Student: The target is a YebC/PmpR family DNA-binding transcriptional regulator from Streptococcus pneumoniae: TRPPANVRAAFGKNGGNMGASGSVSYLFDNKGVIVFGGEDADAVFEQLLEADVDVDDVEAQEGTITVYTAPTDLHKAIVALRESGIEEFQVTELEMIPQSEVELSGEALETFEKLYSVLEDDEDVQKIYTNVDGF

The starting binder is a nanobody, numbered sequentially: EVQLVESGGGTVQPGGSLRLSCEVSGTIFDRTDNGWDRQAPGKQRELVATITSGGIIDYADSVKGRFAISRDKDKNTVYLEMNNLKPEDTAVYYCDVLRPYLATGIYARSWGQGTQVTVSS

How does it sit?

Tutor: Its CDR3 pairs backbone to backbone with the target strand around Lys127 and Tyr129, while binder Tyr101, Thr104 and Ile106 rest against the helix carrying target Leu115. Framework and CDR2 residues meet another helix around target Thr72. All structures and binding effects here are computed, so experiments might disagree.

Student: What is the predicted effect of the binder change Arg109His?

Tutor: Decline. Arg109 pairs its backbone with target Gln126 and Lys127 and hydrogen-bonds to target Tyr129. Histidine is shorter and may miss that bond, but the mutant has no reliable placement to inspect.

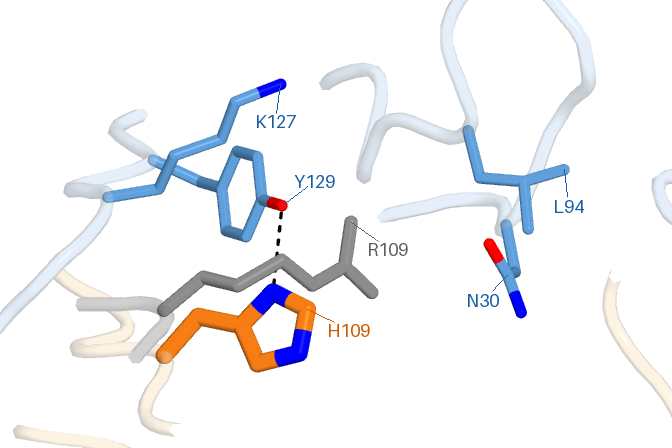
Arg109His near target Lys127 and Tyr129, with the old side chain gray, the new one orange and target residues blue. Throughout, dashed lines are the polar contacts of just the one model drawn; the text goes by what most predictions agree on, which may be fewer bonds.

Student: Does Arg109Phe push predicted affinity up or down?

Tutor: Down, again without a dependable arrangement. Phenylalanine's side chain cannot hydrogen-bond, and a rigid ring may suit this strand less than a flexible chain.

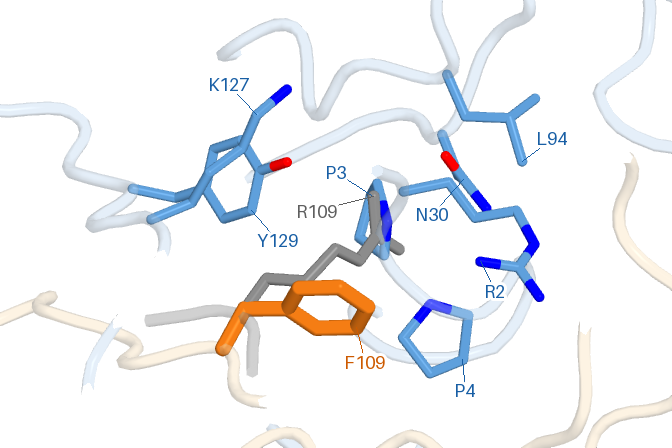
Arg109Phe with target Asn30, Leu94, Lys127 and Tyr129.

Student: Does Ile106Gln strengthen or weaken the modelled complex?

Tutor: Weakens it greatly. Ile106 nestles among target Phe112, Leu115, Tyr116 and Leu119. The mutant's placement is uncertain, but burying a polar amide in that hydrophobic patch is probably costly.

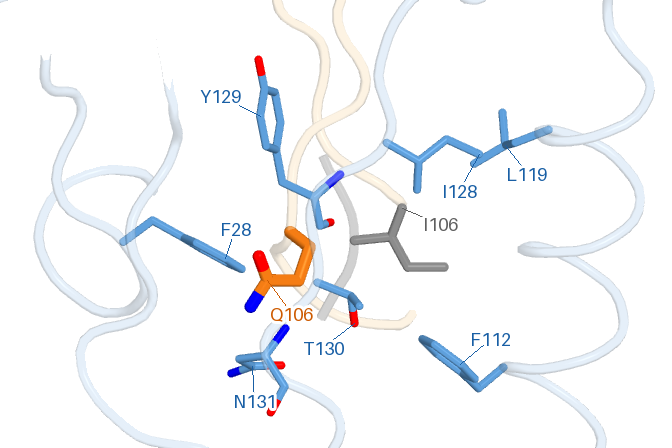
Ile106Gln laid onto the earlier pose, with target Phe112, Leu119 and Ile128.

Student: Is Tyr101Ile with Arg109Asn predicted to favour binding?

Tutor: No, it is strongly unfavourable. The pair removes a ring lying against target Leu115 and Leu119 and shortens the side chain at target Tyr129. No trustworthy pose emerges, and the blame cannot be divided.

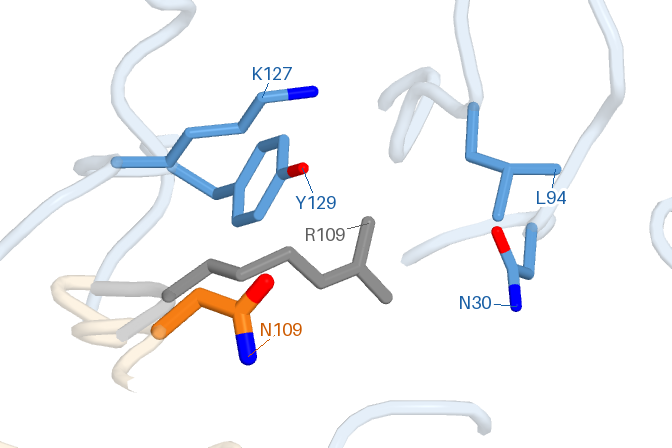
Arg109Asn beside target Lys127 and Tyr129.

Student: What is the prediction for Leu102Pro?

Tutor: Improvement. Leucine touches target Ser23, whereas proline lies against target Gly22, and the binder shifts. Proline restricts the backbone and may hold CDR3 in a useful shape. This becomes the parent sequence.

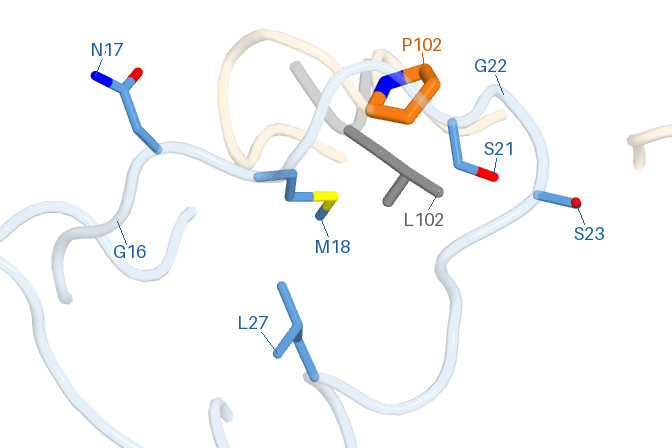
Leu102Pro near target Gly22 and Ser23.

Student: Does expected affinity rise or fall with Thr32Asn?

Tutor: It falls. Neither residue at this CDR1 position keeps contact with the target. Binder Tyr107 trades target Met96 for Val24, so the effect may be indirect. The parent sequence stays.

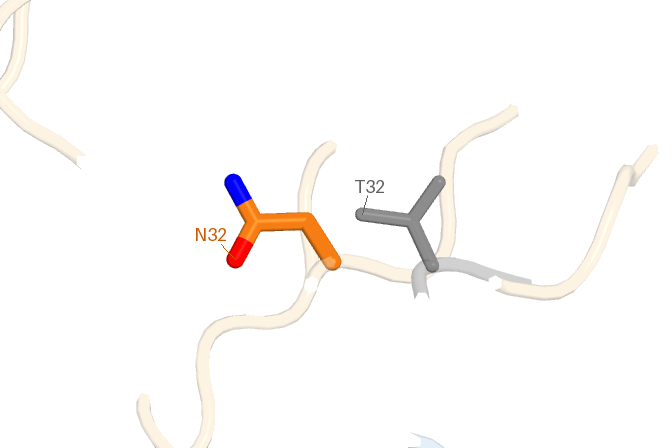
Thr32Asn, with no target residue close enough to draw.

Student: Do Ala103Pro and Arg109Leu together tighten or loosen the predicted complex?

Tutor: They loosen it. Position 103 stays clear of the target. Leu109 keeps the backbone pairing and lies against target Lys127 and Tyr129, but lacks arginine's Tyr129 hydrogen bond and Leu94 contact. The binder also shifts, costing its Asp58 a hydrogen bond to target Thr72.

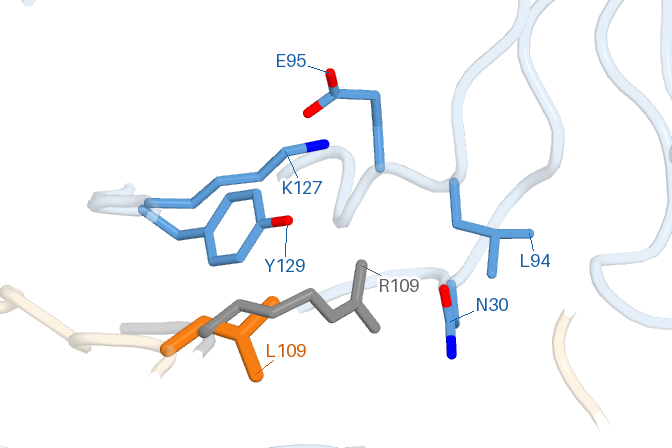
Arg109Leu with target Leu94, Lys127 and Tyr129.

Student: Is Pro100Gly favourable in the predictions?

Tutor: No, unfavourable. Pro100 has no lasting target contact, glycine only grazes target Val24, and the binder moves. Glycine's flexibility may leave the loop less well organised.

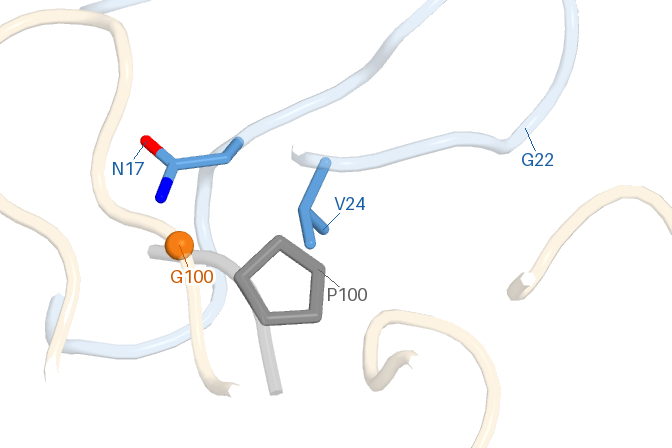
Pro100Gly near target Gly22 and Val24.

Student: How would you sum up the prediction for Arg31Ser, Thr104Tyr and Tyr107Met?

Tutor: Improvement. Thr104 by now touches only target Leu115, while the larger tyrosine also reaches Thr111 and Phe112. Met107 retains the backbone pairing and packing against target Phe28, Met96 and Tyr129, exchanging Ser25 for Val24. Position 31 stays off the interface. Wider helix coverage may help, but no change is isolated. All three enter the parent sequence.

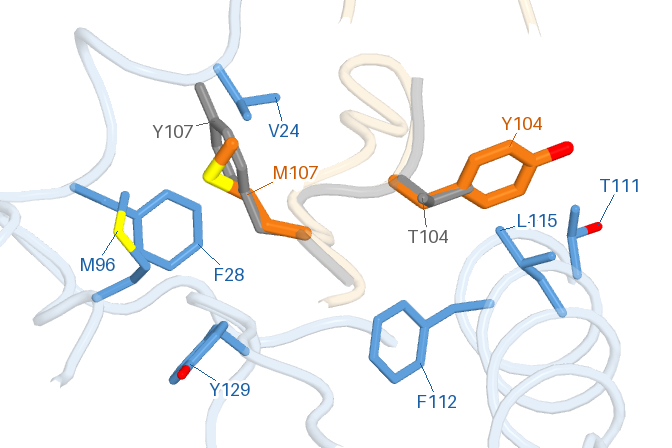
Tyr107Met and Thr104Tyr with target Phe28, Met96, Thr111, Phe112 and Leu115.

Student: Which way do Ile28Asp, Pro100Gly and Arg109Leu move computed affinity?

Tutor: Down. Binder position 28 makes no steady contact either way. Pro100 now rests on target Val24, which glycine merely brushes. Leu109 gives up the hydrogen bond to target Tyr129, and binder Leu98 loses target Met96.

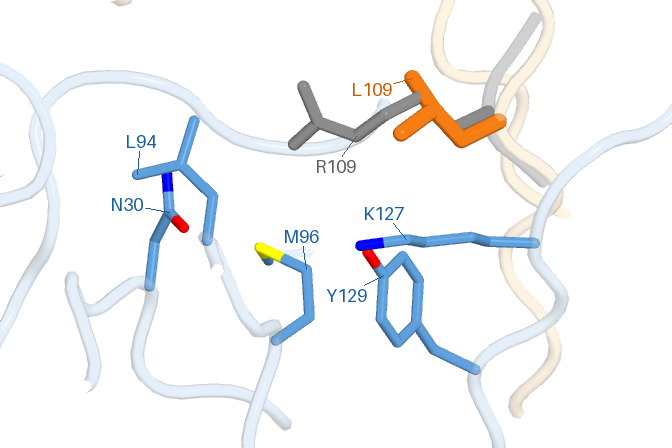
Arg109Leu beside target Met96, Lys127 and Tyr129.

Student: Do Thr32Asn, Ala103Pro and Arg109Leu strengthen or weaken the modelled complex?

Tutor: Neither, appreciably. Positions 32 and 103 remain out of contact. The hydrogen bonds from binder positions 109 and 58 to target Tyr129 and Thr72 disappear, while binder Ile106 gains target Ile128 and Thr130, perhaps compensating. The parent sequence stays.

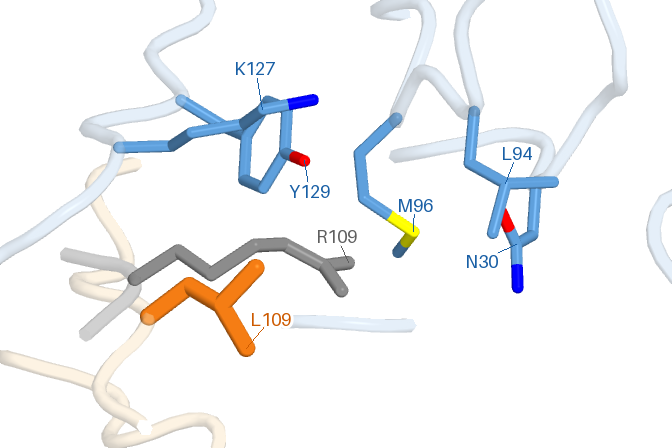
Arg109Leu near target Leu94, Lys127 and Tyr129.

Student: Are Ile28Asp and Tyr101Phe expected to help binding?

Tutor: They are about neutral and are not kept. Binder position 28 stays off the target, and phenylalanine covers target Leu115 and Leu119 as tyrosine does. The hydroxyl therefore seems dispensable.

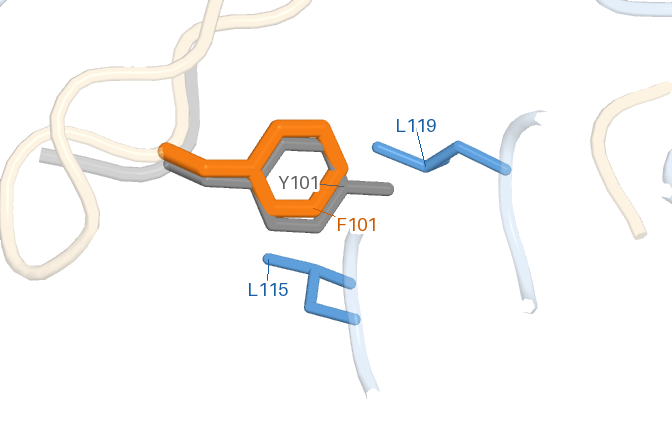
Tyr101Phe with target Leu115 and Leu119.

Student: What is predicted for Pro100Gly with Arg109Leu?

Tutor: Decline. Glycine only skims target Val24 and nearby residues, and the hydrogen bonds from binder positions 109 and 58 go. The pair fares worse with or without Ile28Asp, consistent with the cost of Pro100Gly alone.

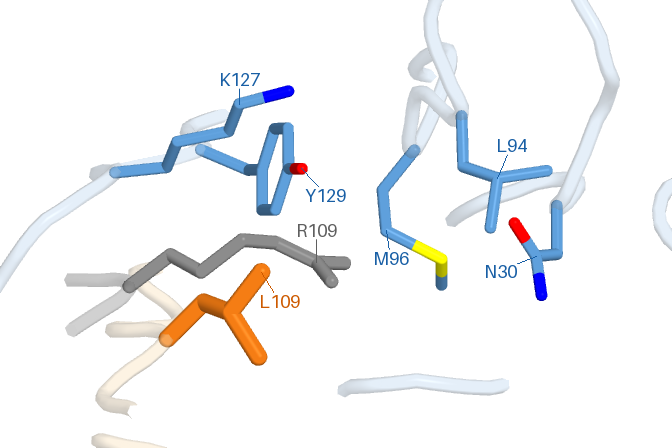
Arg109Leu with target Asn30, Lys127 and Tyr129.

Student: Do Thr32Asn, Tyr101Phe and Arg109Leu raise or lower predicted affinity?

Tutor: They lower it. Position 32 remains out of contact and Phe101 preserves the ring's packing. Leu109 lies against target Tyr129 without the hydrogen bond, the binder shifts, and its Asp58 loses the bond to target Thr72. Similar losses are tolerated in the neutral Leu109 mutant, so they are only a partial explanation.

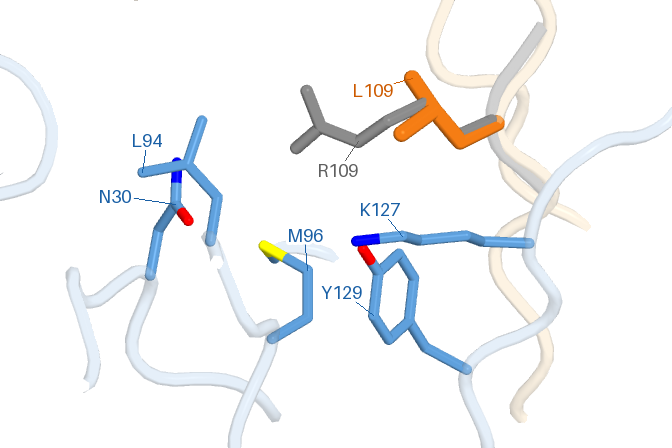
Arg109Leu among target Leu94, Met96 and Tyr129.

Student: Is the computed complex stronger or weaker with Gly26Phe and Ala103Pro?

Tutor: Stronger, and both are kept. Phe26 has no steady target contact, and Pro103 comes only lightly against target Val24. Binder Met107, Ala108 and Arg109 gain target Ser25, Val125 and Leu94 respectively, while binder Pro100 and Met107 lose Val24. Proline may reshape the loop, but neither change is tested alone, and the contacts do not settle the cause.

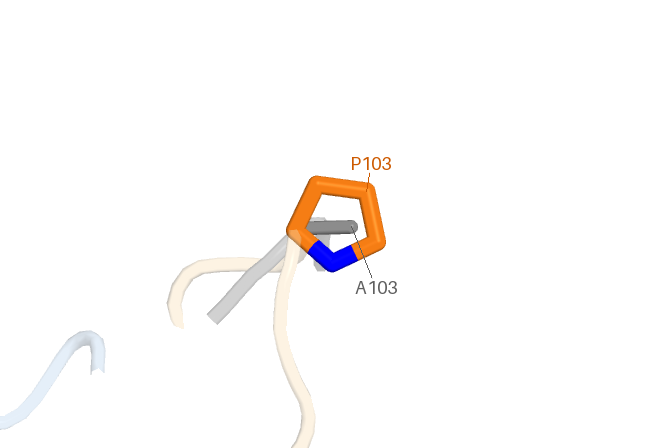
Ala103Pro, with no target residue near enough to draw.

Student: Which design is best overall?

Tutor: This one, predicted to bind far better than the start, with a confidently modelled interface. It carries Gly26Phe, Arg31Ser, Leu102Pro, Ala103Pro, Thr104Tyr and Tyr107Met: EVQLVESGGGTVQPGGSLRLSCEVSFTIFDSTDNGWDRQAPGKQRELVATITSGGIIDYADSVKGRFAISRDKDKNTVYLEMNNLKPEDTAVYYCDVLRPYPPYGIMARSWGQGTQVTVSS

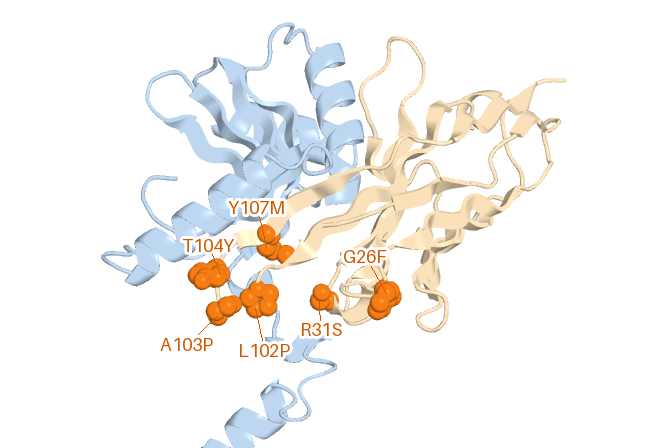
The whole final complex, target pale blue and binder pale orange, with side chains that differ from the start as orange spheres.

Student: So what does this target want from a binder?

Tutor: The predictions favour a CDR3 that pairs with the target strand through binder positions 105, 107 and 109 and covers the neighbouring helix with hydrophobic side chains. That means isoleucine at 106, an aromatic ring at 101 and, in the best combination, tyrosine at 104, with methionine at 107 against target Phe28 and Met96. Arginine at 109 supplies a hydrogen bond to target Tyr129, and no mutant replacing it improves.

They also favour proline at 100 and 102, and possibly 103, perhaps for loop shape. Outside CDR3, the best design keeps binder Leu47 against target Pro71, Asp58 bonded to target Thr72, and Asp61 in a salt bridge with target Lys76. The predictions argue against a polar residue like glutamine at 106, histidine or phenylalanine at 109, glycine at 100 and, less firmly, asparagine at 32.